Student: A glutamine on one of the target's helices meets two binder loops at once. How does it fit into the site? The target is a DNA polymerase III delta subunit C-terminal domain-containing protein from Vibrio ishigakensis: MLDELSSWLDKQGEGNMPELYKVLSAGAPLQLLEFGKKNDAFEQSLAAIEQFLQADFAHPNDFTSVVLKGDTISLLSAISISLLELQKSYFAPTQSVESHQTLRSLKSKLDYQQAFDMTQRLNQLVEQLTTHTGLNQELLISQWLIESKC

The starting binder is a nanobody, numbered sequentially like the target: QVQLQESGGGLVQAGGSLRLSCAASGRTSSVTAMGWFRQAPGKEREFVAAIYLSSGATYDADSVKGRFAISRDNAKNTVYLQMNSLKPEDTAVYYCAALSVGGSSQTLENYDYWGQGTQVTVSS

In silico complex, binder last:
């Protein structure tokens, strides 16, 4: 488990390891191992969130499609950690946010309370998806993103 | 919508280096990643390298890992492919491509916009 994460980090660290990825990998939970296998989908998921929140009349299907094609729990968990970094950035300089243009953009669009609520609802969604079967995952994930715009 | 223009291709001796450039214009704010693909004679187009413009995260094909490096200059809406230790097997038309949202940067079918391609020929 940790050996696979370390090997994956070595391949990603060939001179261009983003600060956010260092935070994600330091968490070393099982979902981060799966995130390491799907980190391209992670970048896509963050971009989809940003584009959805910037658009006047947007549909969340780009986001839900990316997340459902990948390792859903690992991606949502990585997004939750990224939103925690965003929350920290309202109170102190946070390199993982300052070095990631998408997170800087989200910081300018969301205030602290919105980022907090968004994170809390995401954590509840992840718990729900990990403890139950037969759920309509596409609907629940879409609902989470739609509610983040309110 | 997004126009891509490659440059920097040419003829080079084995062991040499080239740097490809790809300038993006148009509605570039929707572009999340840019990448390079190549198509050798008689082969299918294949992934070479990609970079996410927001984070700088990069992905390289195993066949070029350690020899090629993709980089970006967001101020110029330009990505570069530094190609070192070139081999005759690297001979191909190199295409720049841009990806919005909707899939892996390593998958050809997910890319929305393509350049015209630039020829790289590596002589033995």
């Amino acid at each position: 488990m940790l050996d696979e994460l370390s090997s994956w980090l070595d391949k990603q660290g060939e001179g261009n390891m983003p600060e956010l990825y260092k935070v994600l990998s330091a968490g070393a939970p099982l979902q981060l191992l799966e995130f390491g296998k799907k980190n391209d989908a992670f970048e896509q998921s963050l971009a989809a969130i940003e584009q959805f929140l910037q658009a006047d009349f947007a549909h969340p299907n780009d986001f839900t499609s990316v997340v459902l094609k990948g390792d859903t729990i690992s991606l949502l968990s990585a997004i939750s950690i990224s939103l925690l970094e965003l929350q920290k950035s309202y109170f102190a300089p946070t390199q993982s946010v300052e070095s990631h243009q998408t997170l800087r953009s989200l910081k300018s669009k969301l205030d602290y309370q919105q980022a907090f609520d968004m994170t809390q609802r995401l954590n509840q969604l992840v718990e729900q998806l990990t403890t139950h079967t037969g759920l309509n995952q596409e609907l629940l994930i879409s609902q989470w993103l739609i509610e983040s715009k309110c | 919508q997004v126009q891509l223009q490659e440059s920097g291709g040419g003829l080079v001796q084995a062991g040499g280096s080239l740097r490809l450039s790809c300038a993006a214009s148009g509605r570039t704010s929707s572009v999340t990643a840019m990448g390079w693909f190549r198509q050798a004679p008689g082969k299918e187009r294949e992934f070479v390298a990609a970079i996410y413009l927001s984070s700088g995260a990069t992905y390289d094909a195993d066949s070029v890992k350690g020899r090629f490096a993709i980089s970006r200059d967001n101020a110029k809406n330009t990505v570069y492919l530094q190609m070192n230790s070139l081999k005759p097997e690297d001979t191909a038309v190199y295409y720049c491509a841009a990806l919005s949202v909707g899939g892996s940067s390593q998958t050809l079918e997910n890319y929305d916009y393509w350049g015209q391609g630039t020829q790289v020929t590596v002589s033995s």

Tutor: That is the target's Gln44. It hydrogen-bonds to the binder's Tyr52 in CDR2 and to the backbone of Gly102 and Gly103 in CDR3. All structures and binding effects here are computed, not observed. Each step edits the best binder so far, called the reference.

Student: Do Ser54 to Asp and Leu99 to Trp make this binder stickier?

Tutor: No, far less sticky, by prediction. In CDR2, Ser54 hydrogen-bonds to the target's Gln101 and Thr102, while CDR3's Leu99 only grazes Gln44. Aspartate may be unwelcome near the target's acidic Glu43, but the variant has no reliable pose to confirm that.

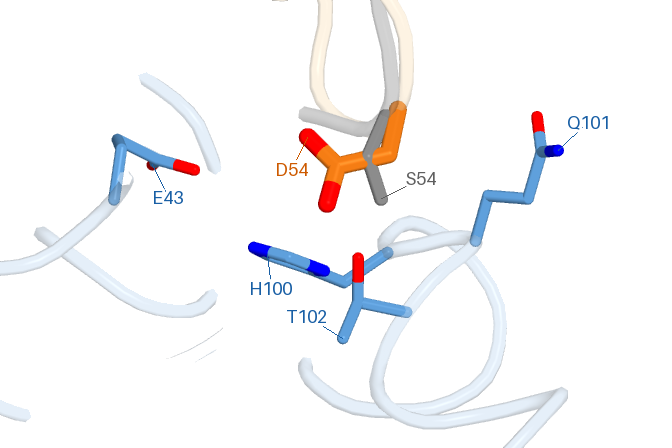
Ser54 to Asp, overlaid on the reference pose near target Glu43, Gln101 and Thr102, with the old side chain gray, the new orange and target residues blue. These views use one predicted model apiece and draw its polar contacts as dashes; the text follows the consensus of the predictions, so the two can differ.

Student: Is it correct that Ser100 to His with Ser105 to Trp outperforms the reference?

Tutor: No, it is predicted to underperform badly. Both lie in CDR3, where Ser100 brushes the target's Gln44 and Ser105 hydrogen-bonds to Asp40 through backbone and side chain. Tryptophan may be too large for that close pairing, though no dependable pose emerges.

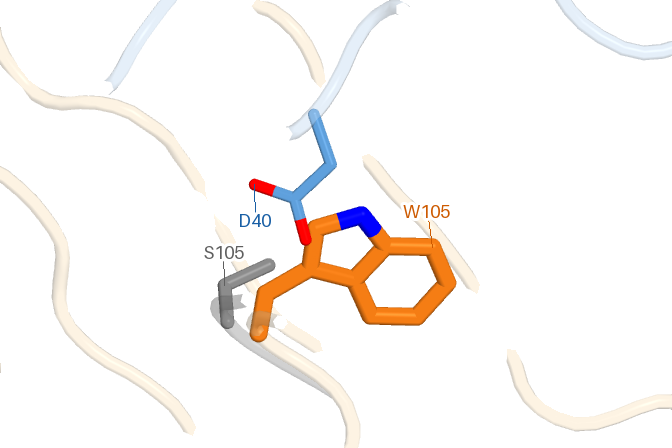
Ser105 to Trp, overlaid on the reference pose beside target Asp40.

Student: Do Tyr52 to Phe and Ser55 to Leu give a weaker or stronger partner?

Tutor: Much weaker, the model suggests, with no settled placement. Both CDR2 edits remove a hydroxyl: Tyr52's bonds to the target's Asp40 and Gln44, and Ser55's to Glu43. Leaving those polar groups without partners is a plausible cost.

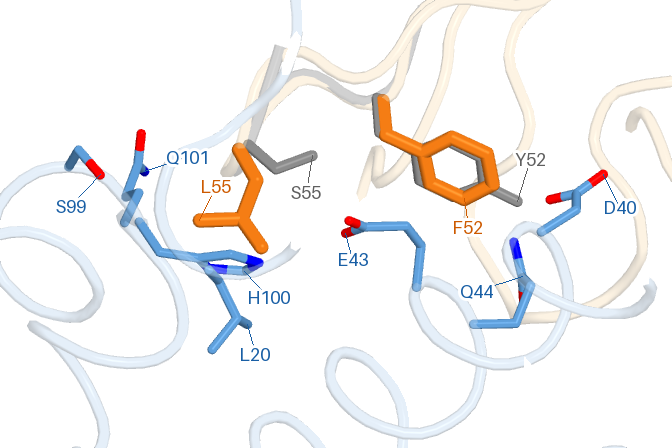
Tyr52 to Phe and Ser55 to Leu, overlaid on the reference pose near target Asp40, Glu43 and Gln44.

Student: Suppose Tyr52 to Gln, Ser54 to Tyr and Ser104 to His were present. Would binding be poorer?

Tutor: Yes, it is expected to be far poorer. Glutamine can hydrogen-bond, but lacks the ring that rests on the target's Asp40, Glu43 and Gln44. Tyrosine adds bulk by Thr102, and CDR3's Ser104 only skims Asp40. Without a trustworthy pose, the cause stays open.

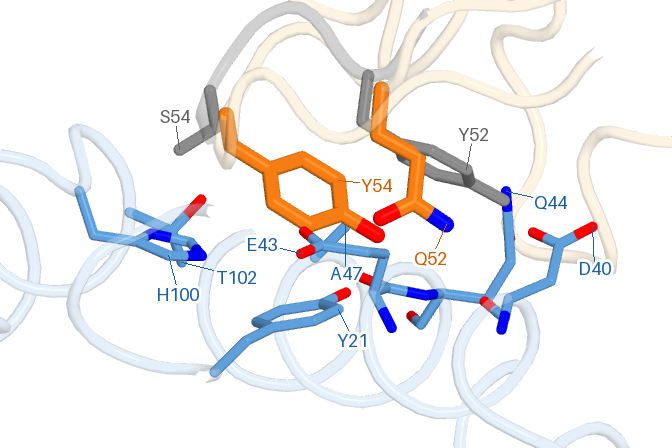
Ser54 to Tyr and Tyr52 to Gln, overlaid on the reference pose near target Asp40, Gln44 and Thr102.

Student: Do Tyr52 to Trp and Ser105 to Tyr make it stickier?

Tutor: No, the computed binding is much weaker, and the pose uncertain. Both original residues hydrogen-bond to the target's Asp40. Their replacements can donate hydrogen bonds too, but probably from unsuitable positions.

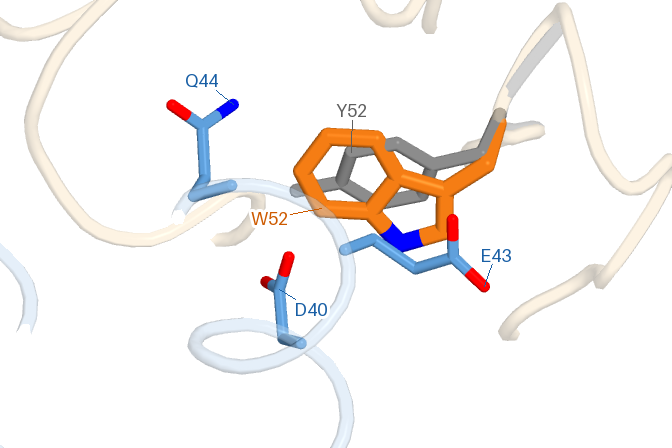
Tyr52 to Trp, overlaid on the reference pose near target Asp40, Glu43 and Gln44.

Student: Does Tyr59 to Arg with Leu99 to Tyr outperform the reference?

Tutor: No, it falls far behind in the predictions, without a convincing pose. CDR2's Tyr59 lies against the target's Asp40. Arginine might suit that acid, but the target's Lys37 is also nearby. Enlarging Leu99, at the fringe of the interface, could equally be responsible.

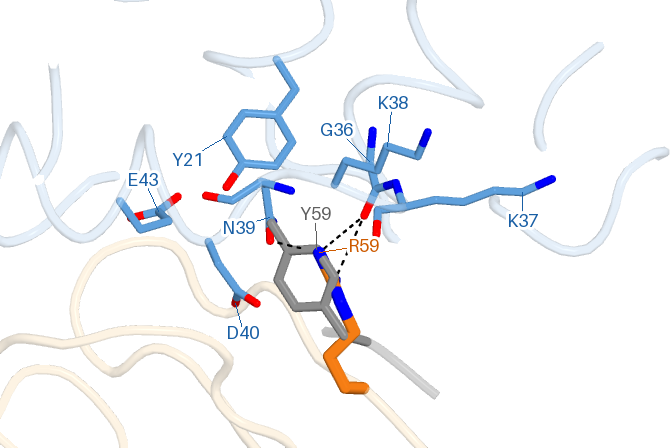
Tyr59 to Arg, with target Lys37, Asn39 and Asp40.

Student: Weaker or stronger with Leu53 to Phe and Gln106 to Leu?

Tutor: Far weaker, according to the model, which cannot place it reliably. Leu53 in CDR2 hardly meets the target's Gln101, and Gln106 in CDR3 hardly meets Asp40. Such faint contacts don't explain the loss.

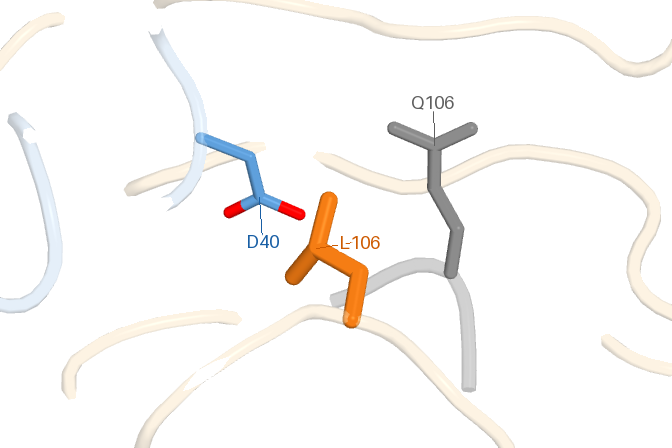
Gln106 to Leu, overlaid on the reference pose beside target Asp40.

Student: Suppose we had Tyr52 to Arg, Thr58 to His and Gly102 to Glu. A poorer binder?

Tutor: Yes, a far poorer one is predicted, with no clear pose. CDR2's Thr58 only brushes the target's Gln12, but Tyr52 and Gly102 both hold Gln44. Losing the ring while adding a side chain to the glycine may disturb that grip from both sides.

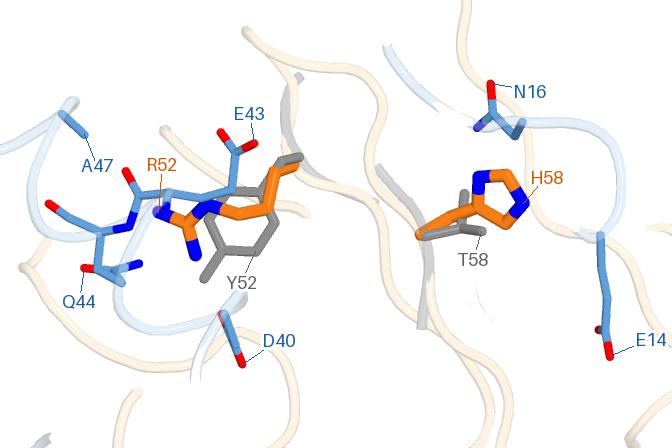
Tyr52 to Arg and Thr58 to His, overlaid on the reference pose near target Asn16, Asp40 and Gln44.

Student: Is it stickier with Gly56 to Tyr, Gly102 to Arg and Ser105 to Tyr?

Tutor: No, it is modelled as much less sticky, its placement doubtful. Gly56 in CDR2 grazes the target's Asn16, while Gly102 and Ser105 bond through their backbones to Gln44 and Asp40. Large side chains could prevent so close an approach.

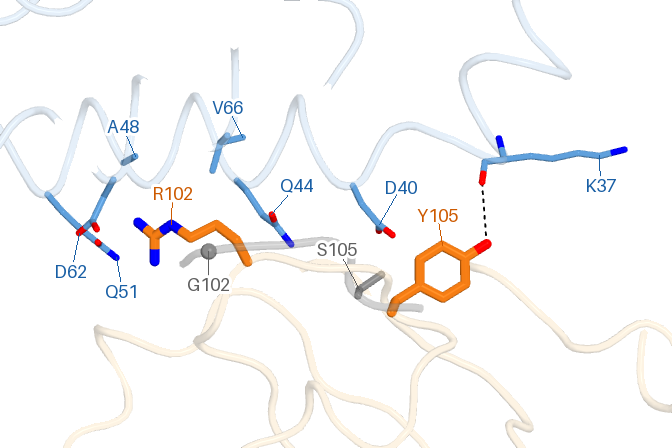
Gly102 to Arg and Ser105 to Tyr, with target Asp40, Gln44 and Asp62.

Student: Is it correct that Ser54 to Arg with Thr58 to Ile outperforms the reference?

Tutor: Yes, it is predicted to, and becomes the new reference. Arg54 gives up serine's bonds to the target's Thr102, keeps the backbone pairing with Gln101, and gains a salt bridge with Glu50. Ile58 makes no lasting contact. The charge pair is the likelier explanation, though neither edit appears alone.

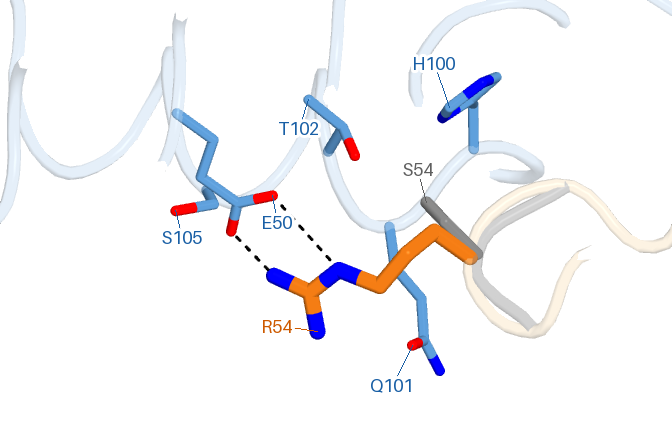
Ser54 to Arg, with target Glu50, Gln101 and Thr102.

Student: Do Tyr59 to His and Val101 to Leu give a weaker or stronger partner?

Tutor: Much stronger, the predictions say, so both carry forward. In the reference, Tyr59 hydrogen-bonds at the target's Gly36 and Asp40. His59 instead leans on Lys37 and bonds to Asn39. In CDR3, Leu101 trades valine's contacts with the target's Ala47 and Ala48 for Gln44, keeping Asp62. Elsewhere, the binder's Arg54 gains a bond to Gln101, and its Ser104 loses one to Asp40. The smaller ring and longer aliphatic chain may fit better, but their shares cannot be separated.

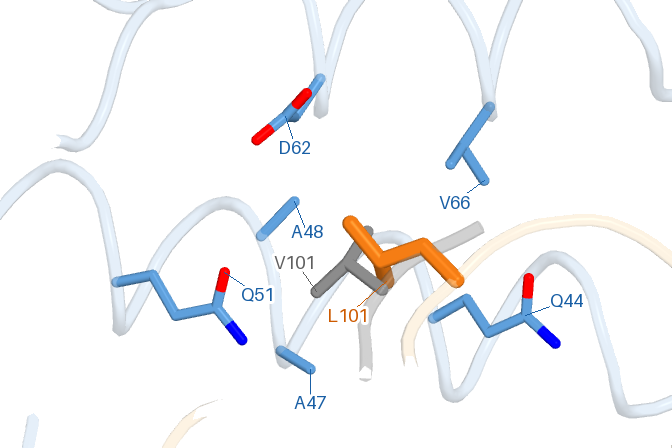
Val101 to Leu, with target Gln44, Ala47, Ala48 and Asp62.

Student: Suppose Tyr52 to Arg, Ser55 to Gln and Gly56 to Gln were added. Would it bind more poorly?

Tutor: Yes, far more poorly by computation, and with no secure pose. Tyr52 and Ser55 donate hydrogen bonds to the target's Asp40 and Glu43, and Gly56 sits by Asn16. The replacements are all donors, so shape may matter as much as polarity here.

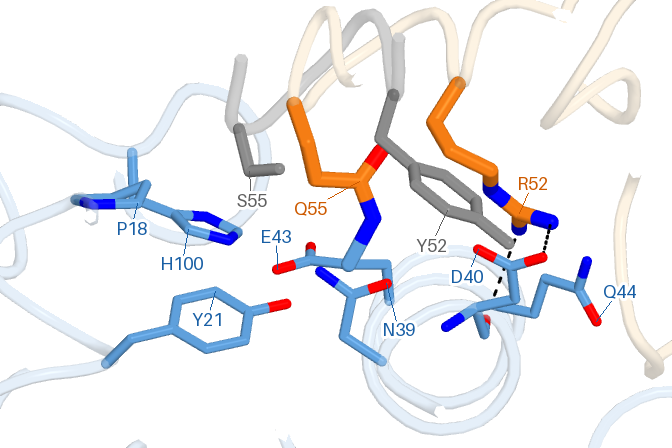
Ser55 to Gln and Tyr52 to Arg, with target Asp40, Glu43 and Gln44.

Student: Do Ser55 to Thr and Leu99 to Asn make it stickier?

Tutor: No, it is expected to be far less sticky, and its pose is unreliable. Threonine keeps the hydroxyl that serves the target's Glu43, but its methyl might crowd His100. Alternatively, Leu99, which scarcely reaches the target, may support the shape of CDR3.

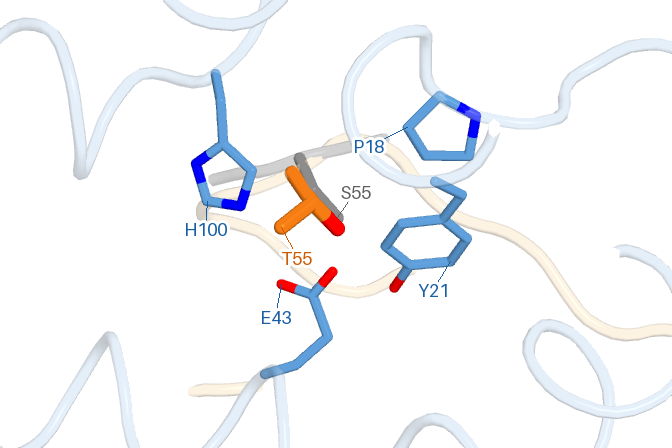
Ser55 to Thr, overlaid on the reference pose near target Pro18, Glu43 and His100.

Student: Does Gly56 to Ile with Gly102 to Asp outperform the reference?

Tutor: No, it is predicted to do far worse, with no firm placement. These glycines, by the target's Asn16 and Gln44, may permit tight loop turns. Aspartate could also repel the target's Asp62, but variants with arginine there fare badly too, so lack of room is a more general explanation.

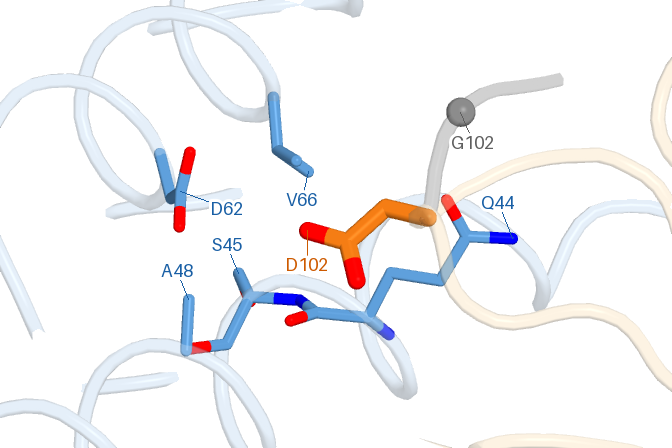
Gly102 to Asp, overlaid on the reference pose near target Gln44, Ala48 and Asp62.

Student: Weaker or stronger with Arg54 to Asn, Ser100 to Arg and Leu101 to Met?

Tutor: Stronger, by prediction, and all three are kept. Asn54 replaces the salt bridge with hydrogen bonds to the target's Glu50 and Thr102, retaining the Gln101 backbone pairing. Arg100 forms a salt bridge with Asp62, where serine had no stable contact. Flexible Met101 adds the target's Ala47, Ala48 and Val66 to leucine's contacts, and the binder's Ser55 now touches Pro18. Broader packing and the new charge pair may both contribute.

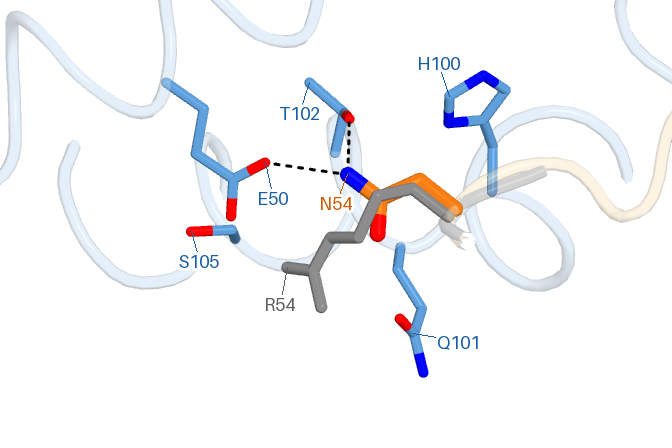
Arg54 to Asn, with target Glu50, Gln101 and Thr102.

Student: Which design is best overall?

Tutor: That last one, with a confidently modelled interface and far better predicted binding than the start. It carries Asn54, Ile58, His59, Arg100 and Met101: QVQLQESGGGLVQAGGSLRLSCAASGRTSSVTAMGWFRQAPGKEREFVAAIYLNSGAIHDADSVKGRFAISRDNAKNTVYLQMNSLKPEDTAVYYCAALRMGGSSQTLENYDYWGQGTQVTVSS

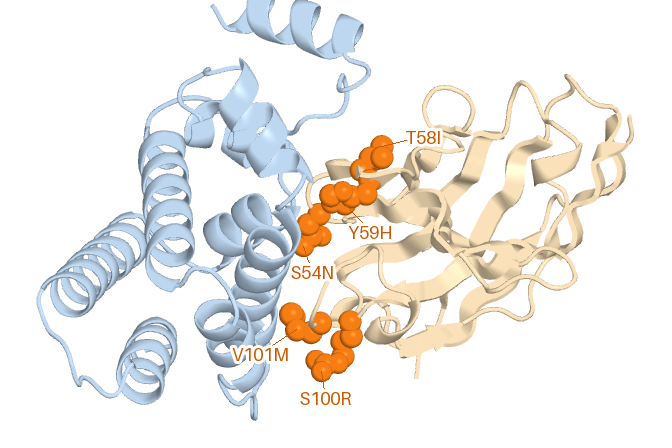
The final complex, with the target pale blue, the binder pale orange and side chains differing from the start as orange spheres.

Student: What does this target want from a binder?

Tutor: The predictions favor preserving a close polar fit around the target's Asp40, Glu43 and Gln44, supplied by the binder's Tyr52, Ser55, Gly102, Gly103 and Ser105. Around that core, they favor a hydrogen-bond donor at binder position 54 that reaches the target's Glu50, histidine at 59 beside Lys37 and Asn39, a positive charge at 100 facing Asp62, and a long hydrophobic chain at 101 over Ala47, Ala48 and Val66.

They disfavor replacing the binder's Tyr52, Ser55 or Leu99, adding side chains at Gly56 or Gly102, and putting aromatic bulk at Ser105. Since every step combines edits, these preferences for individual positions remain inferences.